# Substitutions in a nanobody against a peptidylprolyl isomerase

The target was a peptidylprolyl isomerase from Metakinetoplastina, a type of enzyme that interconverts cis and trans peptide bonds preceding proline.

Target sequence: MSRNDCVMMDKIIEGDGKTIPRQGSIVTLDYVGYLPDGRKFDSTIERGKPFVFRVGCGEVIKGWDEGIVQMSKGERSRLTMPPSLAFGSTGFPGIIPPNTVIVFEVTLLDVV

Starting nanobody: DVQLVESGGGLVQPGGSLRLSCAASGFTSRIPVVSWFRQAPGKEREFIGAIAWDSDTPYYAVSEKGRFTISRDNSKNTLYLQMNSLRPEDTAVYYCAANLFLVGVPSSGAADYWGQGTLVTVSS

Computed backbone of the complex, before any changes:
């Protein structure tokens, strides 16, 4: 992955700087996802539970596997990703248009 | 409580057909993605395909060759798997699964909710 094809990361709240996920770590996080026009398309808050997954194993869209390993516990960051790292040319019918840049605000709550 | 209940399994002869159902309940909103999996005895669980709840277009595992068709009835919160031209190697427990978060990749098998499974036996 070159820097031109990377997730853009904008730190909002600093994490601890030392508890950093690696491939195989189980992470717990809160997030909100936004379309380019600012509309929310998904939120852990609206669903009432945090999201948990194993990093680096293809359980989530590619931009998450690549971006979450750059965060430390307690960090909140904005992750902006091109469609190739998100939902691609297919999008998600009815929700995400094809070839759409996606923005997430992610808070890394825990790393195991 | 969120619940997925599969039904429609049973004994069928080779070449036969079955239609499986997955009834979803306990959701406060529509489930974004529902999927079918199967697990044959002694094998790993295998992704068959998925459909977004607001989509008319299911998608299937690369290995799937068109004998199975996924559809849904949103008025009944029910997902279907139509299986045709069944073979003994299709013998398995068939599961439906739900991903609540769009960032999750259904084919990974890391779904948020699973049904109990329904057994399909293809035998002479």
């Amino acid at each position: 992955m070159s820097r031109n094809d990377c997730v853009m990361m904008d730190k909002i709240i600093e994490g601890d700087g030392k508890t950093i996920p690696r491939q195989g770590s189980i992470v717990t996080l809160d997030y909100v996802g936004y379309l380019p026009d600012g509309r929310k398309f998904d939120s852990t808050i609206e669903r009432g539970k945090p999201f948990v997954f194993r990093v680096g194993c293809g359980e989530v869209i590619k931009g998450w596997d690549e971006g979450i390993v750059q965060m430390s516990k307690g960090e909140r960051s904005r992750l902006t990703m091109p469609p190739s790292l998100a939902f691609g040319s297919t999008g998600f019918p009815g929700i995400i248009p094809p070839n759409t840049v996606i923005v997430f605000e992610v808070t890394l709550l825990d790393v195991v | 409580d969120v619940q997925l209940v599969e039904s429609g399994g049973g004994l069928v002869q080779p070449g036969g057909s079955l239609r499986l159902s997955c009834a979803a309940s306990g959701f406060t909103s529509r489930i974004p993605v529902v999927s079918w999996f199967r697990q044959a005895p002694g094998k790993e669980r295998e992704f068959i395909g998925a459909i977004a709840w607001d989509s008319d277009t299911p998608y299937y595992a690369v290995s799937e060759k068109g004998r199975f068709t996924i559809s849904r009835d949103n008025s009944k919160n029910t997902l279907y798997l139509q299986m045709n031209s069944l073979r003994p190697e299709d013998t398995a427990v068939y599961y439906c699964a739900a991903n609540l978060f769009l960032v999750g990749v259904p084919s990974s098998g890391a779904a948020d909710y699973w049904g109990q499974g329904t057994l399909v036996t293809v035998s002479s």

Numbering runs sequentially along each chain, without an antibody scheme. The target's site comprised a hydrophobic pocket (Tyr31, Phe51, Val60, Trp64, Phe104), a largely nonpolar loop from Phe87 to Ile96, and charged residues including Asp42, Arg47 and Glu59. The starting nanobody engaged it mainly through CDR3, its third binding loop. Every structure, gain, loss and unchanged result described here was computed rather than measured.

## Leucine 102 to phenylalanine and valine 105 to proline

This pair was strongly disfavored by the calculation. In the starting CDR3, Leu102 lay against target Phe41, Phe87, Phe92 and Ile95, while Val105 shared a backbone hydrogen bond with target Glu59. Phenylalanine adds bulk and proline lacks an amide hydrogen, but the design could not be placed reliably, leaving the cause uncertain.

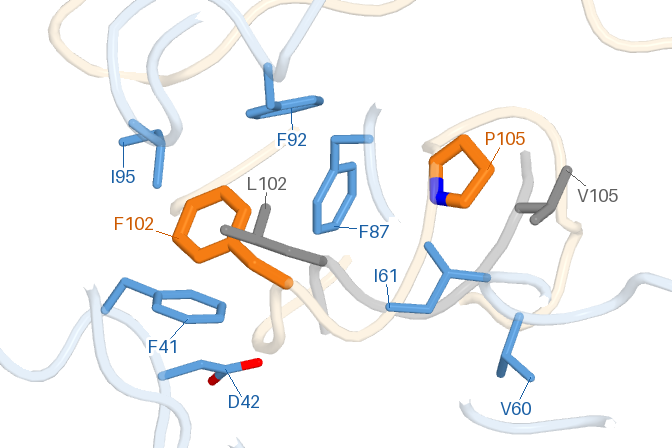
Leucine 102 to phenylalanine and valine 105 to proline (old side chains gray, new orange), with target Phe41, Val60 and Phe92 in blue. Each close-up shows one of several predicted models, with close polar atoms joined by dashes; the discussion ignores those that don't recur across predictions.

## Valine 103 to tyrosine and serine 108 to glutamine

The design was a far poorer predicted binder than the start. Binder Val103 had occupied the hydrophobic pocket, and Ser108 had touched target Glu59. Tyrosine may have been too large for the pocket, though no dependable structure emerged to show it.

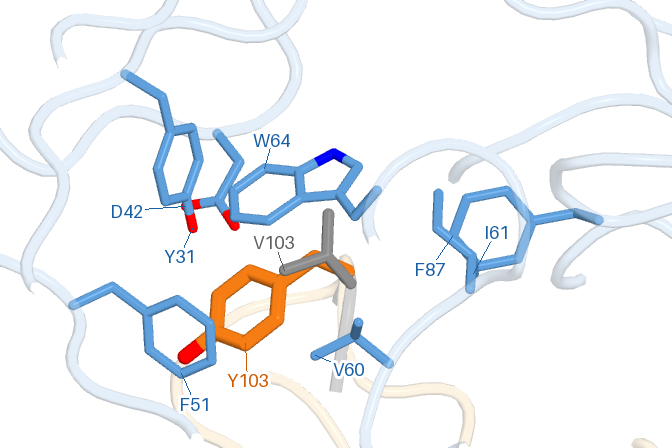
Valine 103 to tyrosine, with target Tyr31, Phe51 and Trp64.

## Valine 33 to isoleucine, serine 108 to alanine and alanine 110 to asparagine

Predicted binding was essentially unchanged, so the starting design stayed. In CDR1, Ile33 met target Phe92 as valine had. Binder Asn110 added a hydrogen bond to target Glu59, but Ala108 only grazed that residue and Pro32 left target Arg47, perhaps offsetting the gain.

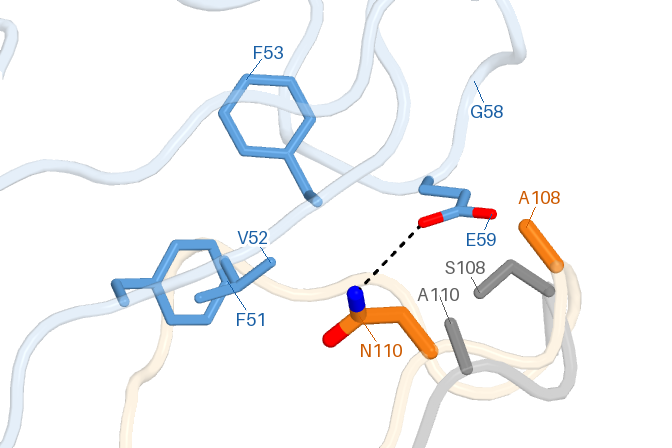
Alanine 110 to asparagine and serine 108 to alanine, with target Gly58 and Glu59.

## Phenylalanine 101 to glycine and alanine 110 to leucine

These CDR3 substitutions were predicted to strengthen binding and were carried forward. Glycine gave up the ring's contacts with target Tyr31, Thr44, Arg47, Lys49 and Phe51, while Leu110 reached Phe51 as well as Glu59. Binder Val103 also gained target Val60, and Tyr113 hydrogen-bonded to target Lys49. Removing the ring may have let the loop settle, but neither substitution was tested alone.

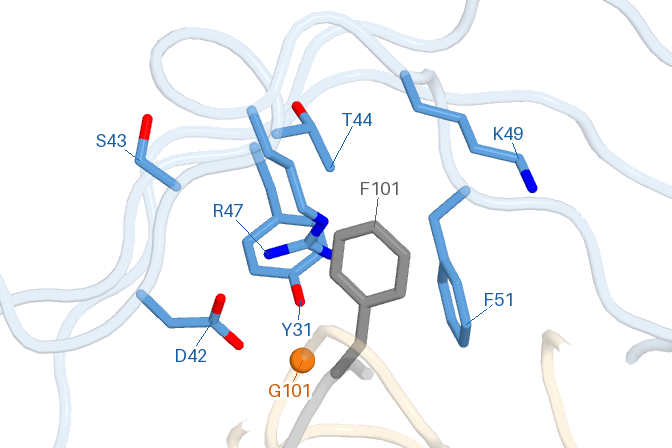
Phenylalanine 101 to glycine, with target Tyr31, Arg47 and Phe51.

## Leucine 110 to asparagine

The calculation found little difference, and leucine was retained. Binder Asn110 still lay against target Phe51 and Glu59, adding hydrogen bonds to Glu59 and the Val52 backbone, while binder Tyr113 lost its bond to target Lys49. The new bonds may only have repaid the cost of stripping water from a polar group.

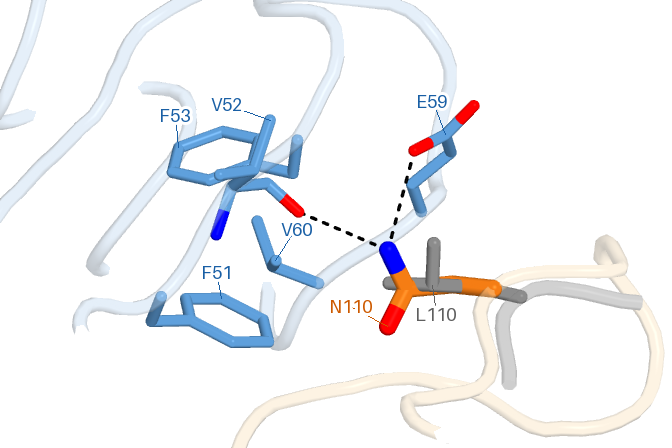
Leucine 110 to asparagine, with target Phe51, Val52 and Glu59.

## Serine 29 to aspartate, glycine 104 to tyrosine and tyrosine 113 to tryptophan

This design was predicted to bind more weakly than the best design so far. Binder Tyr104 gained target Phe51, but neighboring Val103 lost target Tyr31 and Val60, suggesting a disturbed fit in the pocket. Binder Trp113 lacked tyrosine's hydrogen bond to target Lys49, and Asp29 in CDR1 made no lasting contact.

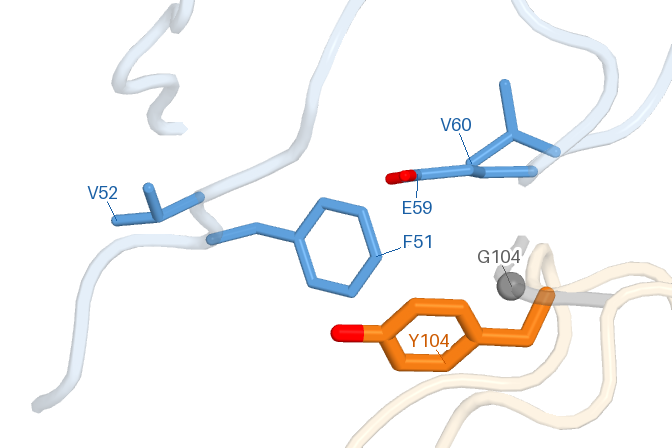
Glycine 104 to tyrosine, with target Phe51, Glu59 and Val60.

## Proline 32 to leucine

This substitution gave a better predicted binder and was kept. The CDR1 proline had no persistent contact, whereas leucine reached target Ile95, a good match between aliphatic side chains. CDR2 also rearranged its contacts, with Ala50, Ala52 and Thr57 meeting target Phe92, Ile95 and Pro93, respectively. Better coverage of this nonpolar loop apparently outweighed losing the backbone bond between binder Val103 and target Ile61.

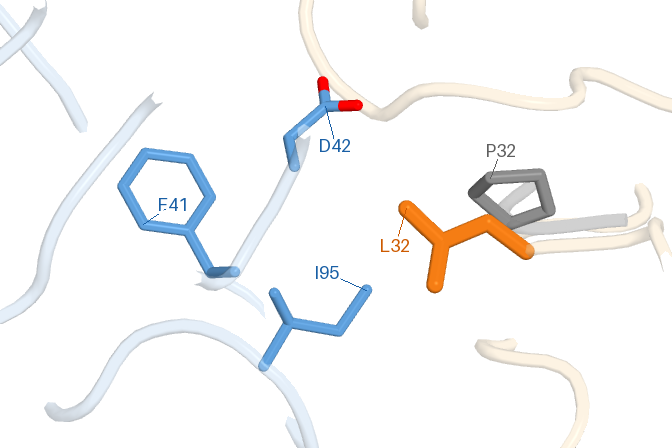
Proline 32 to leucine, with target Phe41, Asp42 and Ile95.

## Tyrosine 59 to phenylalanine, leucine 102 to tyrosine and aspartate 112 to tryptophan

Together these were predicted to destabilize the complex greatly. The nanobody shifted: its residue 59 left target Thr90, Phe92 and Pro93, and its Tyr102 lacked leucine's contact with target Ile96. Binder Trp112 lay against target Lys49 and Phe51 but could not replace aspartate's salt bridge to the lysine.

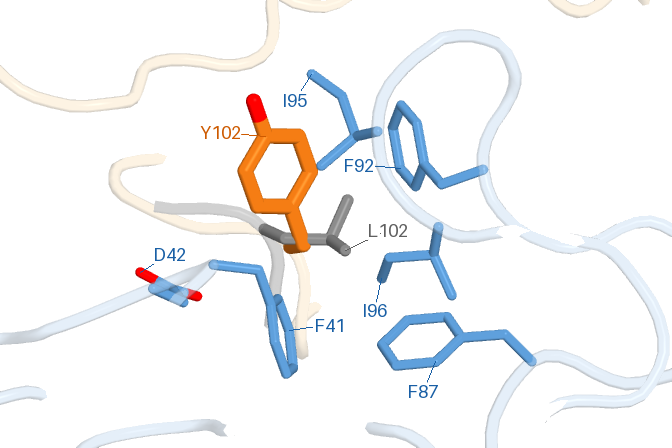
Leucine 102 to tyrosine, with target Phe41, Phe87 and Ile96.

## Glycine 109 to arginine

The computed effect was neutral, and the substitution was not adopted. Where the CDR3 glycine had no stable contact, arginine formed a salt bridge with target Glu59. It also approached positively charged target Arg54, and binder Ser107 lost its hydrogen bond to the Glu59 backbone, so the effects may have cancelled.

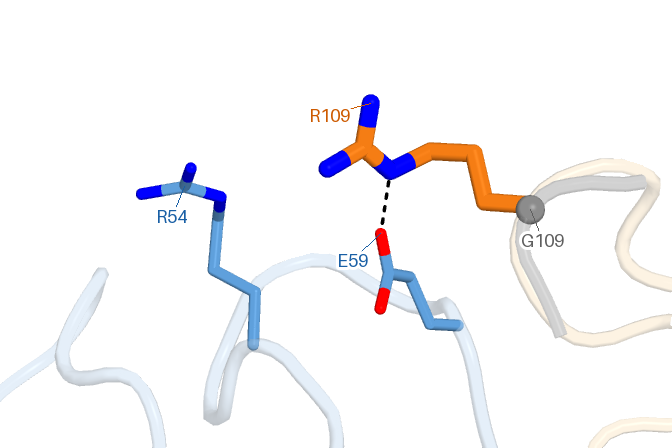
Glycine 109 to arginine, with target Arg54 and Glu59.

## Valine 33 to threonine, valine 103 to tyrosine and serine 107 to aspartate

This combination was predicted to weaken binding sharply. Binder Tyr103 kept target Tyr31 and Phe51 but lost Val60, Trp64 and Phe104. Binder Asp107 gave up serine's hold on target Glu59, plausibly through charge repulsion, while Thr33 preserved the contact with target Phe92.

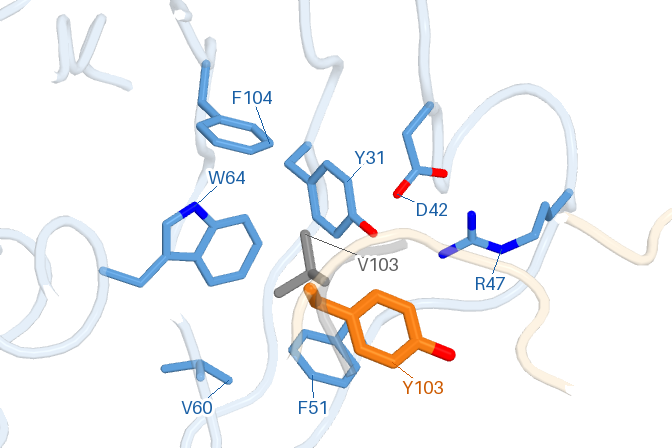
Valine 103 to tyrosine, with target Tyr31, Trp64 and Phe104.

## Threonine 28 to isoleucine, arginine 30 to serine and serine 108 to alanine

The calculation disfavored this design. Both CDR1 positions had little or no target contact before or after. Binder Ala108 gained target Glu59, but Ala50 and Val105 lost target Phe92, and backbone hydrogen bonds were both made and broken. These mixed changes offered no clear explanation.

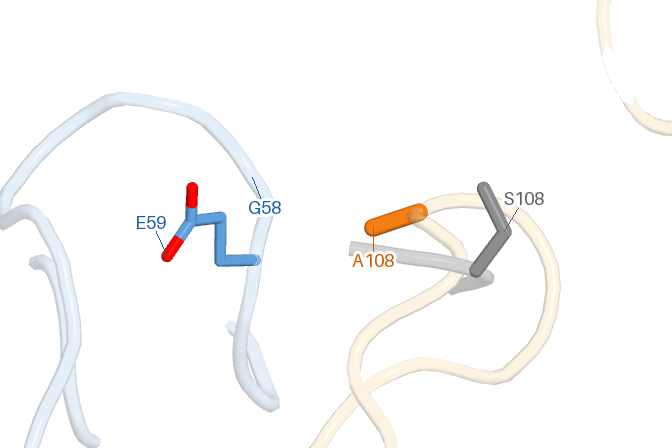
Serine 108 to alanine near target Gly58 and Glu59, with the old binder overlaid on the new pose.

## Serine 55 to threonine, threonine 57 to isoleucine and leucine 102 to phenylalanine

The result was a poorer predicted binder. In CDR2, Thr55 gained target Gly94 and Ile95, and Ile57 kept target Pro93. However, binder Phe102 lost target Ile96, Leu32 lost Ile95, and Ala50 and Val105 lost Phe92. The larger ring may have displaced its neighbors from the target loop.

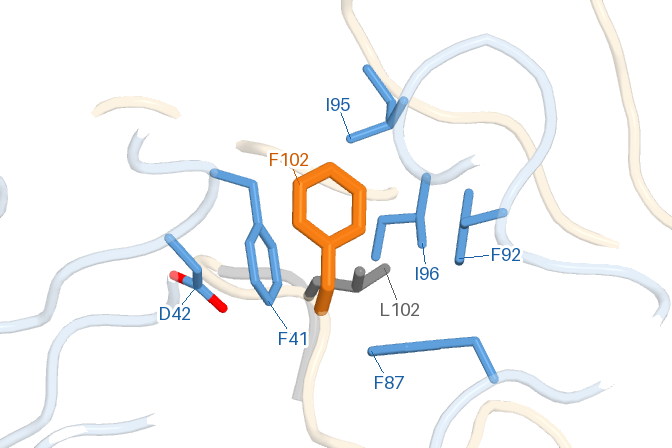
Leucine 102 to phenylalanine, with target Phe92, Ile95 and Ile96.

## Leucine 32 to aspartate, serine 107 to glutamine and aspartate 112 to glycine

This design was predicted to bind far more weakly. In a shifted pose, binder Asp32 traded nonpolar contact with target Ile95 for a salt bridge to Arg47, close to the target's like-charged Asp42. Binder Gln107 lost target Glu59, and Gly112 removed the salt bridge to target Lys49.

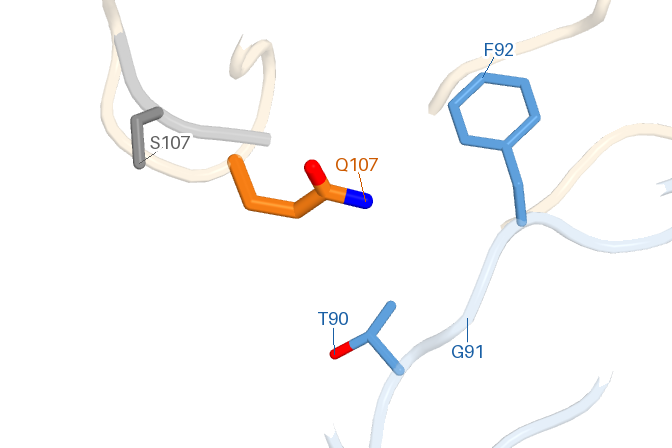
Serine 107 to glutamine near target Thr90, Gly91 and Phe92, with the old binder overlaid on the new pose.

## Valine 34 to methionine, proline 106 to glycine and glycine 109 to arginine

These were predicted to stabilize the complex, giving a new best design so far. Binder Arg109 again paired with target Glu59, and the Val103 backbone gained a hydrogen bond to target Asp42, although Asp112 lost its salt bridge. Binder positions 34 and 106 had no sustained target contact before or after. Since arginine alone had been neutral, one or both probably helped indirectly, perhaps by altering loop shape.

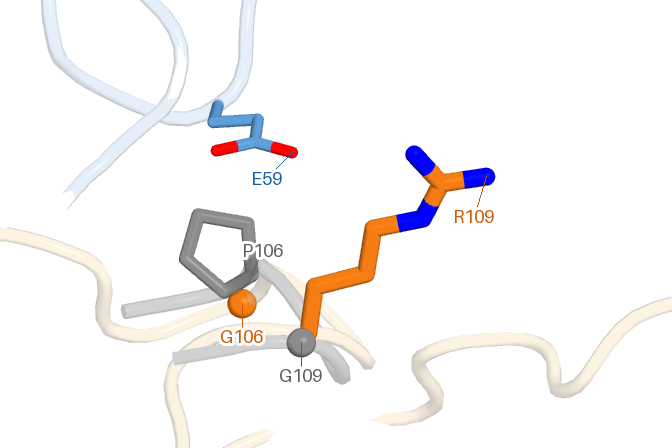
Glycine 109 to arginine and proline 106 to glycine, with target Glu59.

## Leucine 110 to tyrosine

This single substitution was heavily disfavored by the calculation. Leucine had fitted against target Phe51, Phe53 and Glu59, whereas tyrosine retained only Phe51, and binder Val103 lost its bond to target Asp42. Because asparagine had been tolerated earlier, size or shape was a likelier problem than polarity.

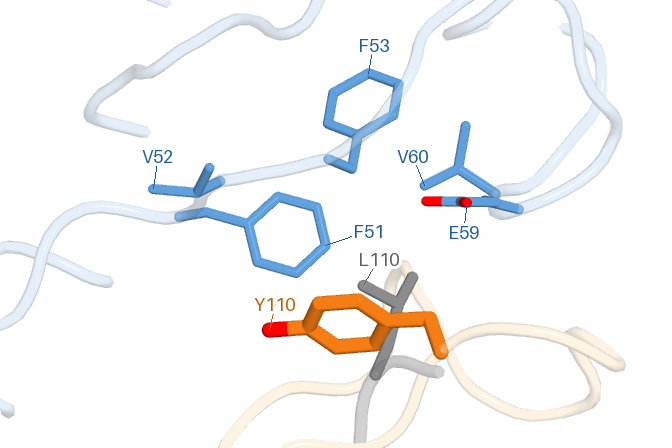
Leucine 110 to tyrosine, with target Phe51, Phe53 and Glu59.

## Alanine 52 to isoleucine and proline 58 to leucine

The CDR2 pair made a much poorer predicted binder. Ile52 added target Phe92 to its Ile95 contact, while Leu58, like proline, merely brushed target Pro93. Binder Ala50 lost Phe92, and Ser107 lost target Glu59. Crowding or a changed backbone was possible, but the contacts did not explain so large a drop.

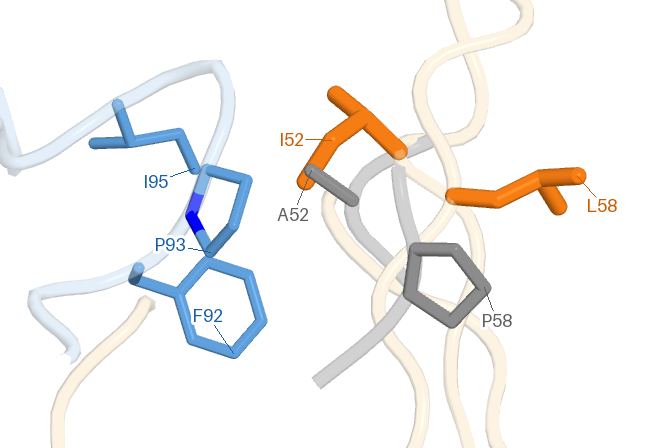
Alanine 52 to isoleucine and proline 58 to leucine, with target Phe92, Pro93 and Ile95.

## Leucine 32 to arginine, glycine 101 to phenylalanine and glycine 106 to proline

This set was predicted to weaken binding. Binder Arg32 kept target Ile95 and hydrogen-bonded to the Phe41 backbone, but brought positive charge near target Arg47. The restored binder Phe101 regained broad contact while Val103 lost target Val60 and Asp42, hinting that the ring interfered with pocket filling. Binder Pro106 stayed off the interface.

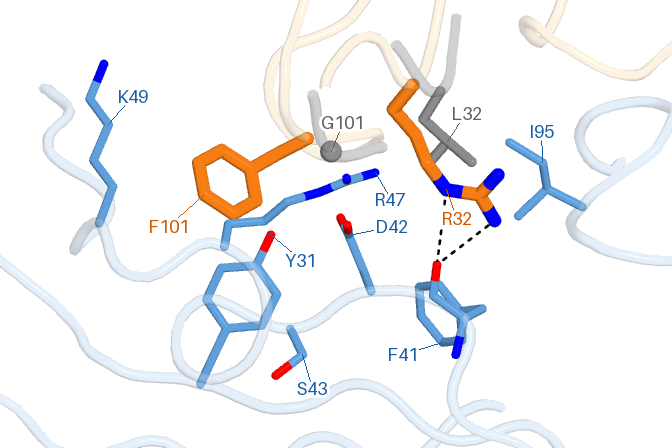
Glycine 101 to phenylalanine and leucine 32 to arginine, with target Phe41, Asp42 and Arg47.

## Threonine 57 to asparagine, tyrosine 59 to phenylalanine and valine 103 to tyrosine

The calculation strongly disfavored this combination. Binder Tyr103 contacted the pocket's aromatic residues extensively, yet lost target Val60 and the backbone bond to Asp42. In CDR2, Asn57 drew back from target Pro93, and Phe59 lost target Phe92. Wider contact in the pocket evidently did not ensure a better overall fit.

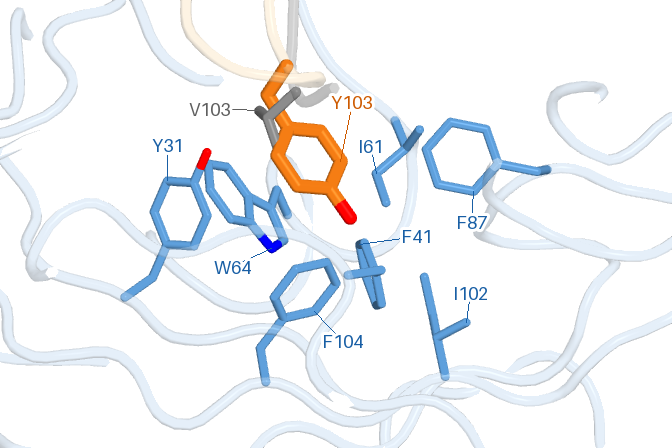
Valine 103 to tyrosine, with target Tyr31, Trp64 and Phe87.

## What this target wants from a binder

The best design overall was predicted to bind far more tightly than the start. It carried proline 32 to leucine, valine 34 to methionine, phenylalanine 101 to glycine, proline 106 to glycine, glycine 109 to arginine and alanine 110 to leucine.

Final nanobody: DVQLVESGGGLVQPGGSLRLSCAASGFTSRILVMSWFRQAPGKEREFIGAIAWDSDTPYYAVSEKGRFTISRDNSKNTLYLQMNSLRPEDTAVYYCAANLGLVGVGSSRLADYWGQGTLVTVSS

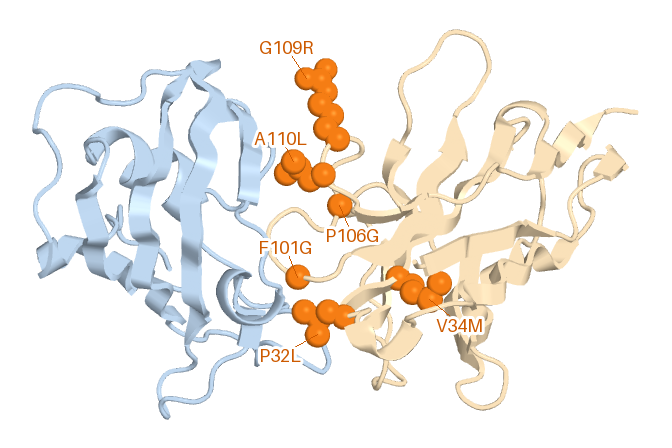
The final complex, with the target pale blue, the binder pale orange and side chains that differ from the start as orange spheres.

The predictions favored compact aliphatic side chains against this aromatic site: binder Val103 in the pocket and Leu102 between target Phe41 and the nonpolar loop, both with backbone bonds to target Asp42. Binder position 110 accepted leucine or asparagine beside target Phe51. The target loop was best covered by binder Leu32, alongside Val33, small residues at 50 and 52, Thr57 and Tyr59. Binder Gly101, Gly106, Met34 and Arg109 were favored only within combinations.

The predictions argued against tyrosine at binder position 110 and against aromatic rings at 102 or 103, although those rings always came with other substitutions. Designs with either charge at binder position 32, near target Asp42 and Arg47, were also disfavored. An added hydrogen bond or salt bridge brought little predicted benefit when existing contacts were lost in exchange.